A binder to the CdiI immunity protein domain-containing protein of Streptomycetaceae faces a mixed chemical surface. The site is largely helical, with acidic side chains lying among nonpolar ones, so any group that covers it must be reconciled with nearby charges. Here the binder was a 119-residue nanobody.

Target sequence: MTPAYSSLTRALADALVDVAWFIDGADDEQMDPDDAVKALEGIGATLGRLSHDQRSELLGVLGAMAEAEGDAVRREFLSAFPGTSDFSMSDRLSREVQRQT

Starting nanobody: QVQLQESGGGLVQAGGSLRLSCAASGYTSDILLMAWYRQAPGKEREFVAAITRVGNTYYADSVKGRFTISRDNAKNTVYLQMNSLKPEDTAVYYCAAGKRLLGPIIDYWGQGTQVTVSS

Predicted structure:
């Protein structure tokens, strides 16, 4: 029988992304905006403590998730998720200029 | 839906200071972050500083220790205090705001305000 996930890391990343996806996309009727910021920054702070090897592992997992993702909006979210290289908020904000909307 | 209006730009000598302001109006209740970006002639727009609605701040390495972002707790207004200005700080400074922190962050841009630092 084939396992549901290829690894525990993939399963935990999937769960984390689903929760973060909900929080990041919630409006102020669905969630208090101050609480949303605290939760999202908390996720970023926790992931900021990963070692270089742990970050590389997570990057691989998130990349595979993005490649498998059929929804364009969610695929973009996965590509911007904190856990990519240069995991700081500053680095993610720097990349926003490439999005140019 | 959201309008951003910058002010405070101008001409200043190297070593001087300026304070930029950005007022957000319209439907601002779900803005999570406001930020400053800048674009020098012939260069790409670059990140300068950001502040979340709970007060956490982030800075580009090039401005750390010289620039301070802050916000008015009662208003959707953010400020950029720029000290020890250098000619390379010359740029159009854009206010930005966003409703997300993990996906695409910036949803709104201001018109920009010119800062010119002469030597």
């Amino acid at each position: 029988m084939t396992p549901a996930y290829s690894s525990l890391t993939r399963a935990l990343a999937d769960a984390l992304v689903d929760v973060a996806w909900f929080i990041d996309g919630a409006d102020d009727e669905q969630m208090d905006p101050d609480d949303a910021v605290k939760a999202l920054e908390g996720i970023g702070a926790t992931l900021g403590r990963l070692s270089h090897d742990q970050r590389s592992e997570l990057l691989g997992v998130l990349g595979a998730m993005a490649e498998a993702e059929g929804d364009a909006v969610r695929r973009e979210f996965l590509s911007a998720f904190p856990g990519t290289s240069d995991f700081s908020m500053s680095d993610r904000l720097s990349r926003e200029v490439q999005r140019q909307t | 839906q959201v309008q951003l209006q910058e002010s405070g730009g101008g001409l200043v000598q190297a070593g001087g200071s300026l304070r930029l302001s950005c007022a957000a109006s319209g439907y601002t209740s779900d803005i999570l972050l406001m930020a400053w970006y800048r674009q020098a002639p012939g260069k790409e727009r670059e990140f300068v500083a950001a502040i979340t609605r709970v007060g956490n701040t982030y800075y580009a390495d090039s401005v750390k220790g010289r620039f301070t972002i802050s916000r008015d707790n009662a208003k959707n207004t953010v400020y950029l205090q720029m000290n020890s200005l250098k000619p390379e700080d010359t740029a159009v400074y854009y206010c930005a705001a966003g409703k997300r922190l993990l996906g695409p962050i910036i949803d709104y841009w201001g018109q920009g305000t010119q800062v010119t630092v002469s030597s």

All structures and effects on binding were computed, not measured. Numbering is sequential along each chain and follows no antibody convention. Each design was made from, and compared with, the best so far, called the incumbent.

## Design 1: I106→V

With I106→V in CDR3, engagement with the target likely remained steady. Valine still touched target E96 and kept the backbone hydrogen bond to it, although the bond to target R99 disappeared. The extra carbon of isoleucine apparently mattered little, and the starting nanobody remained the incumbent.

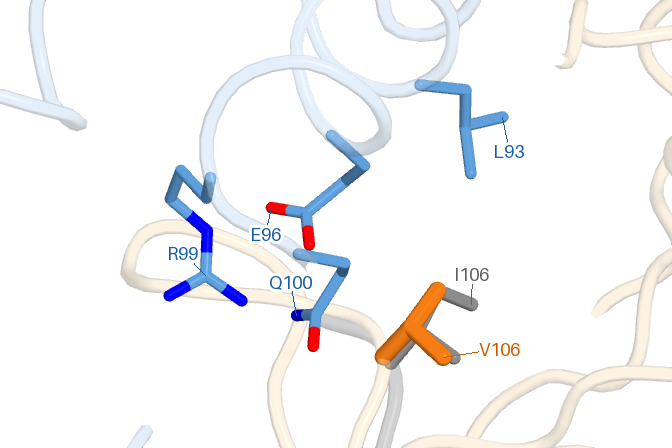
I106→V near target L93, E96, R99 and Q100, with the old side chain gray, the new one orange and target residues blue. In every panel, a dashed line is a polar contact in that particular model; a bond that most other predictions lack is treated as absent in the text.

## Design 2: N56→S + I106→Y

Carrying N56→S + I106→Y, the nanobody was predicted to bind more strongly than the incumbent. In CDR2, serine preserved the hydrogen bond to target E41 without asparagine's packing. In CDR3, tyrosine lay against target E96 but lost the backbone bonds to target E96 and R99, while the backbone of binder G103 gained one to target R92. These mixed changes offered no clear explanation, and neither substitution could be credited alone. Both were carried forward.

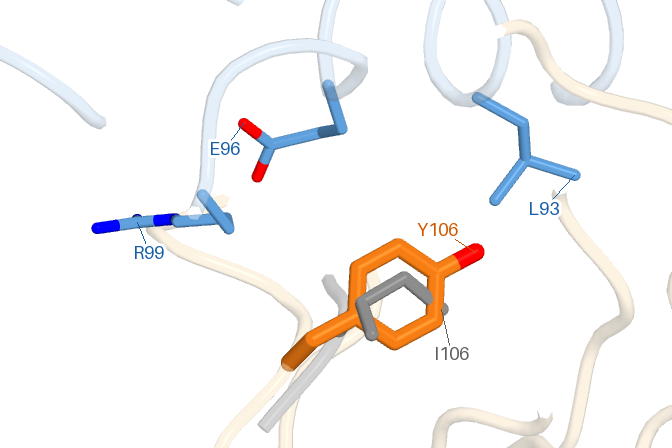
I106→Y near target L93, E96 and R99.

## Design 3: L101→V

For the L101→V variant, predicted affinity declined sharply. This CDR3 leucine had reached target V37, L40 and M89, of which valine touched only L40. The backbone bond to target D24 survived, suggesting that the shorter, β-branched side chain failed to fill a nonpolar patch. Leucine was retained.

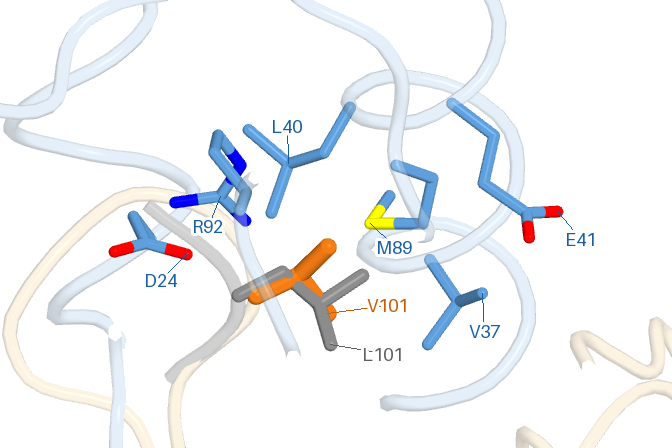
L101→V near target D24, V37, L40 and M89.

## Design 4: Y59→F

The modelled effect of Y59→F in CDR2 was neutral for binding. Either ring left the residue only grazing target S90, so the hydroxyl probably had little to do at the interface. The incumbent stood.

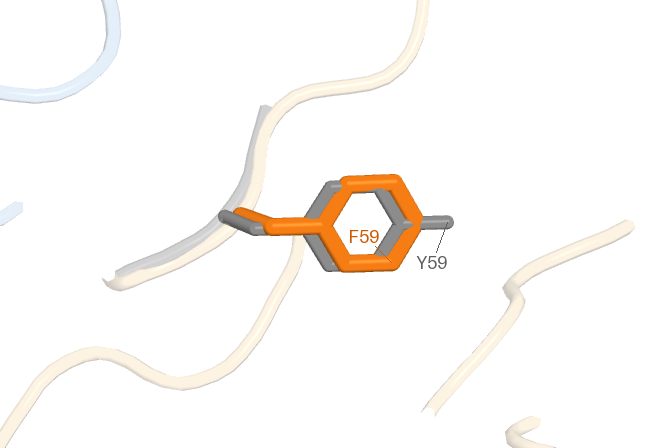
Y59→F, with no target residue close enough to draw.

## Design 5: G103→Y

With G103→Y in place, computed binding was stronger than for the incumbent. This CDR3 glycine had offered only backbone hydrogen bonds, to target D24 and R92. Tyrosine kept the first and spread against target V73, E76, F77 and R99. Several contacts shifted elsewhere, but the surface newly covered by the ring plausibly accounted for the gain. This design became the incumbent.

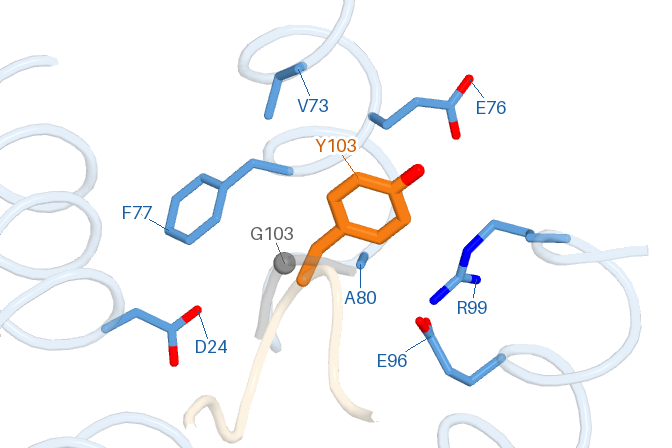
G103→Y near target D24, V73, E76, F77 and R99.

## Design 6: G98→F

Modelling G98→F, also in CDR3, suggested impaired binding. Glycine had made no lasting target contact, and phenylalanine merely brushed target E96. Binder P104 gained packing against that glutamate, but binder I105 and Y106 lost theirs, and I105 also left target L93. The ring may have displaced the loop while adding little of its own. Glycine was kept.

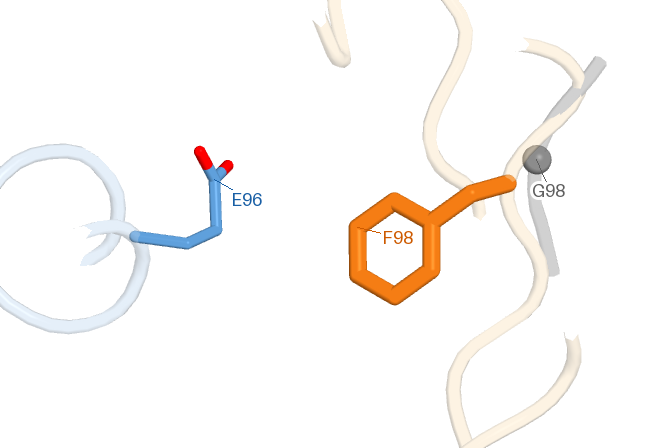
G98→F near target E96.

## Design 7: L102→D

The L102→D variant's engagement with the target likely faded severely. This CDR3 leucine had nestled among target D24, L40, F77, F81 and P82. The variant could not be placed reliably, so its contacts were unknown, but a carboxylate would presumably be costly to bury among nonpolar groups and beside another aspartate. The substitution was dropped.

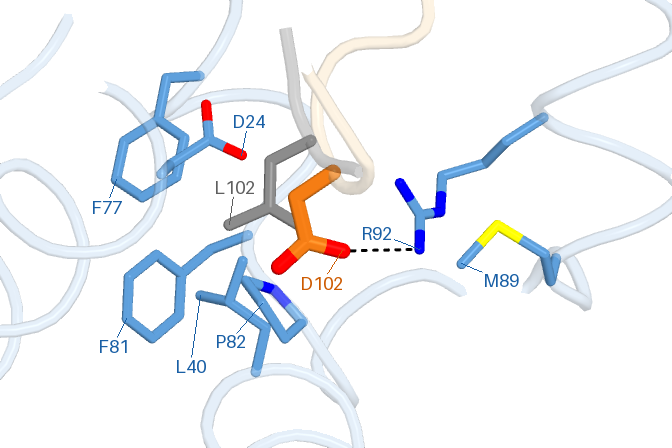
L102→D near target D24, L40, F77, F81 and P82.

## Design 8: L32→A + S56→R

Carrying L32→A + S56→R, the nanobody was predicted to be a far weaker binder. In CDR1, L32 had covered target P33 and V37, while S56 in CDR2 had bonded to target E41. No dependable bound structure emerged. Lost nonpolar contact, crowding by arginine, or both could have been responsible, and neither substitution was kept.

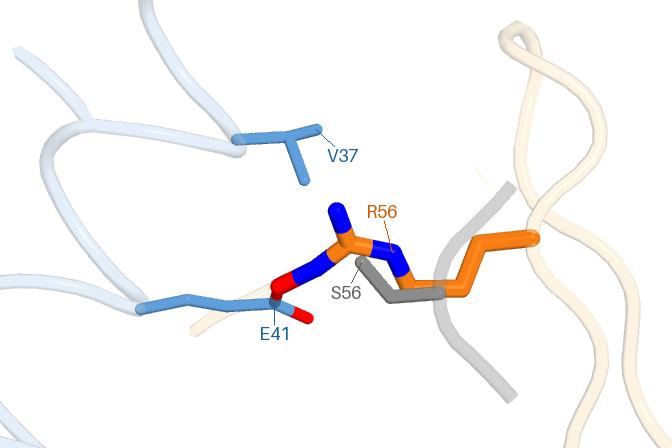
S56→R near target V37 and E41.

## Design 9: L101→W

For the L101→W variant, computed affinity fell steeply. Tryptophan kept contact with target L40 and reached target E41 and M89, but both it and binder V54 lost touch with target V37. Taken with the valine result, this suggested a site that selected for shape as well as hydrophobicity. Leucine stayed.

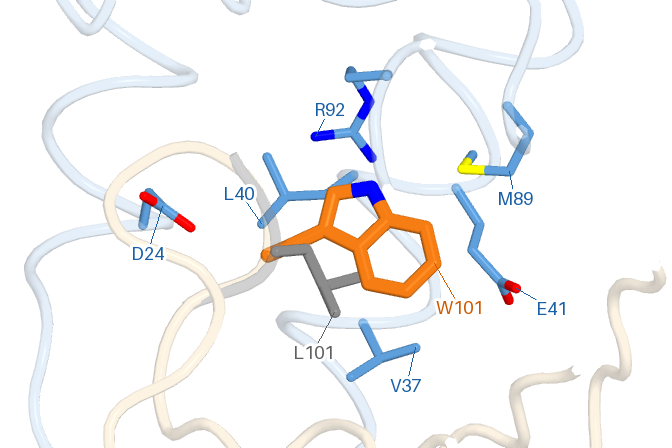
L101→W near target V37, L40, E41 and M89.

## Design 10: L102→N

The predicted effect of L102→N was neutral for binding. Asparagine gave up target L40, F81 and P82, stayed against target D24 and F77, and added hydrogen bonds to target D24 and R92. These bonds probably offset the lost packing. Asparagine resembles aspartate in size but is uncharged and can donate hydrogen bonds, which implicated charge in the aspartate result. The incumbent was unchanged.

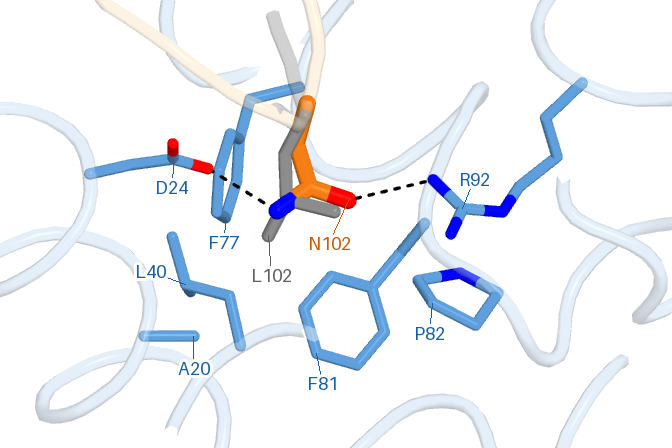
L102→N near target D24, L40, F77 and R92.

## Design 11: D30→K + L101→I

With D30→K + L101→I in place, modelled binding was weaker than for the incumbent. In CDR1, lysine removed a like-charge pairing with target D28 and touched target D27 as well. Isoleucine retained leucine's contacts with target V37 and L40 and added a backbone bond to target R92. The contacts thus did not explain the decline. A shape preference at binder position 101 would fit the earlier designs, but this pair did not isolate it. Both substitutions were discarded.

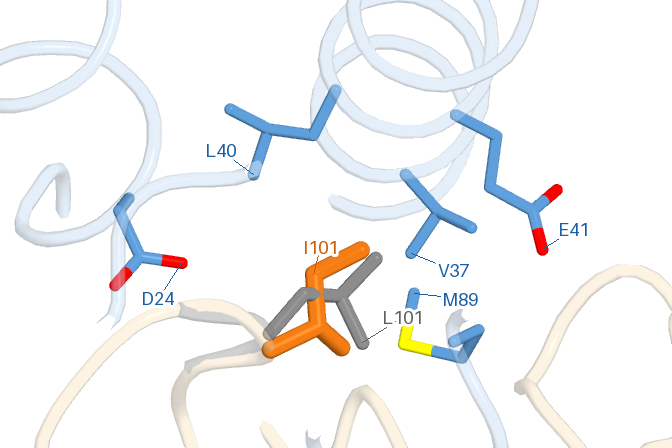
L101→I near target D24, V37 and L40.

## Design 12: V54→L

When V54→L was modelled, it appeared to leave binding unaffected. Leucine met the same target residues as the CDR2 valine, namely D34, V37 and K38, so its extra carbon found no new partner. Valine was retained.

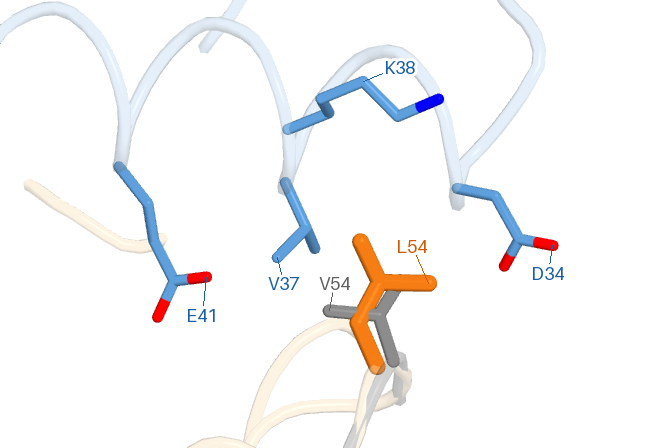
V54→L near target D34, V37 and K38.

## Design 13: V54→I

The V54→I variant's engagement likely held steady. Isoleucine also rested on target D34, V37 and K38, suggesting that this position tolerated modest differences in aliphatic size and branching. The incumbent stood.

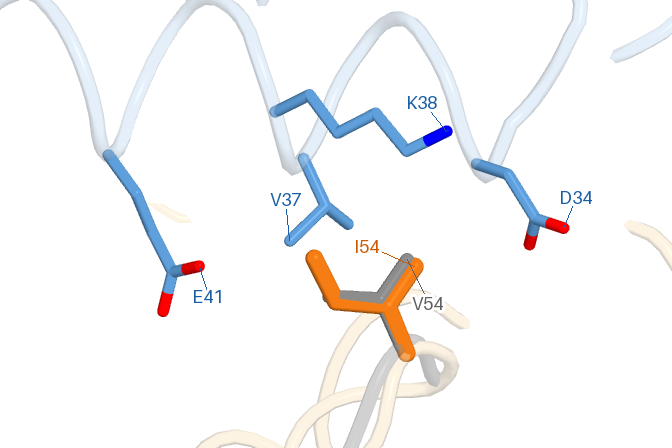
V54→I near target D34, V37 and K38.

## Design 14: Y58→Q + L102→G

Carrying Y58→Q + L102→G, the nanobody was expected to bind far more weakly. In CDR2, glutamine still touched target M89 but lost tyrosine's hydrogen bond to target E41 and its contact with target L93. Glycine kept the backbone bond to target D24 and none of leucine's packing. Unlike asparagine, it had no side chain to form compensating bonds. Either loss could have contributed, and the pair was rejected.

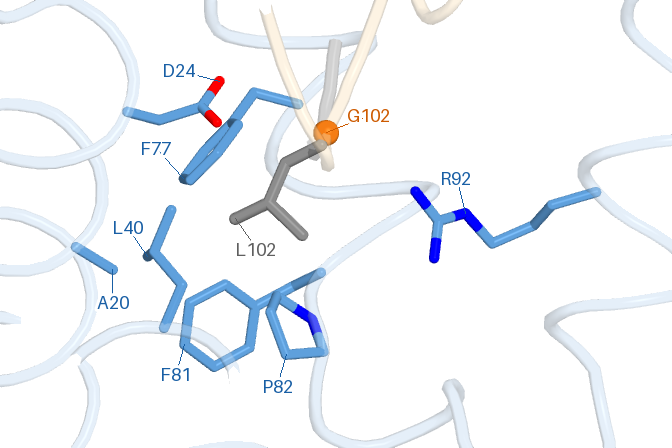
L102→G near target D24, L40, F77, F81 and P82.

## Design 15: S29→W

For the S29→W variant, predicted affinity held steady. This CDR1 position exchanged a hydrogen bond to target D28 for packing against the same residue. Tolerance of so large a ring suggested free space nearby, but serine remained in the incumbent.

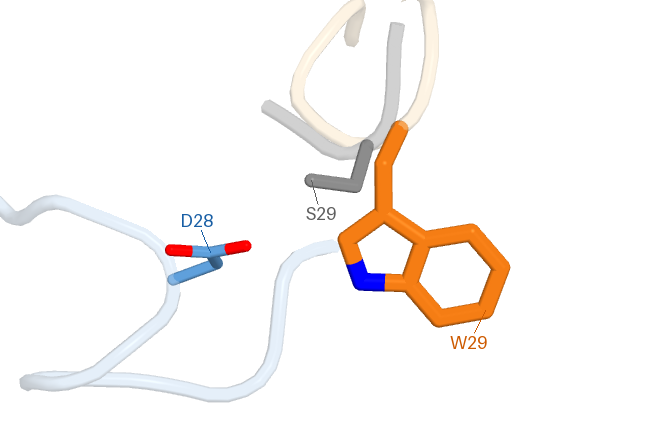
S29→W near target D28.

## Design 16: Y27→F + S29→T

The computed effect of Y27→F + S29→T was neutral for binding. Both CDR1 hydrogen bonds to target D28 vanished: phenylalanine made no persistent contact, and threonine only skimmed target D28 and P33. Those bonds may have been worth little because water could replace them. Neither substitution was adopted.

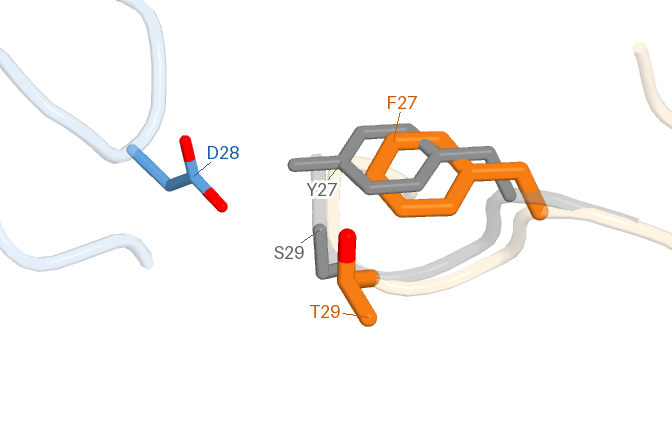
Y27→F + S29→T near target D28.

## The resulting nanobody

The best overall was design 5, which carried N56→S + G103→Y + I106→Y and was predicted to bind far better than the starting nanobody.

Final sequence: QVQLQESGGGLVQAGGSLRLSCAASGYTSDILLMAWYRQAPGKEREFVAAITRVGSTYYADSVKGRFTISRDNAKNTVYLQMNSLKPEDTAVYYCAAGKRLLYPIYDYWGQGTQVTVSS

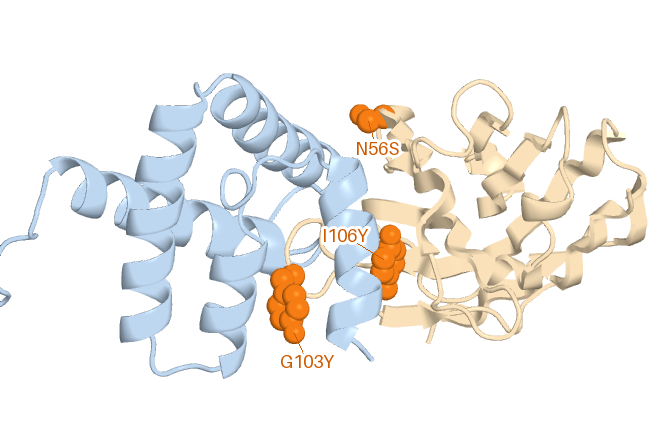
The whole final complex, with the target pale blue, the binder pale orange and side chains that differ from the start as orange spheres.

The predictions favored an interface centered on CDR3, with the backbone of binder residues 101 to 103 bonded to target D24. Position 101 was best served by leucine against target V37 and L40. Position 102 accepted either leucine for packing or asparagine for hydrogen bonding, and position 103 benefited from tyrosine reaching target V73, E76, F77 and R99. Binder S56 and Y106 were favored as a pair. Binder L32 and Y58 seemed prudent to keep, although each was changed only alongside another residue, whereas positions 27, 29, 54 and 59 tolerated the substitutions tried.

The predictions argued against a smaller or much bulkier side chain at binder position 101, a negative charge at 102, and a large ring at 98. Added bulk was favored where it reached new target surface while leaving the main nonpolar contacts intact.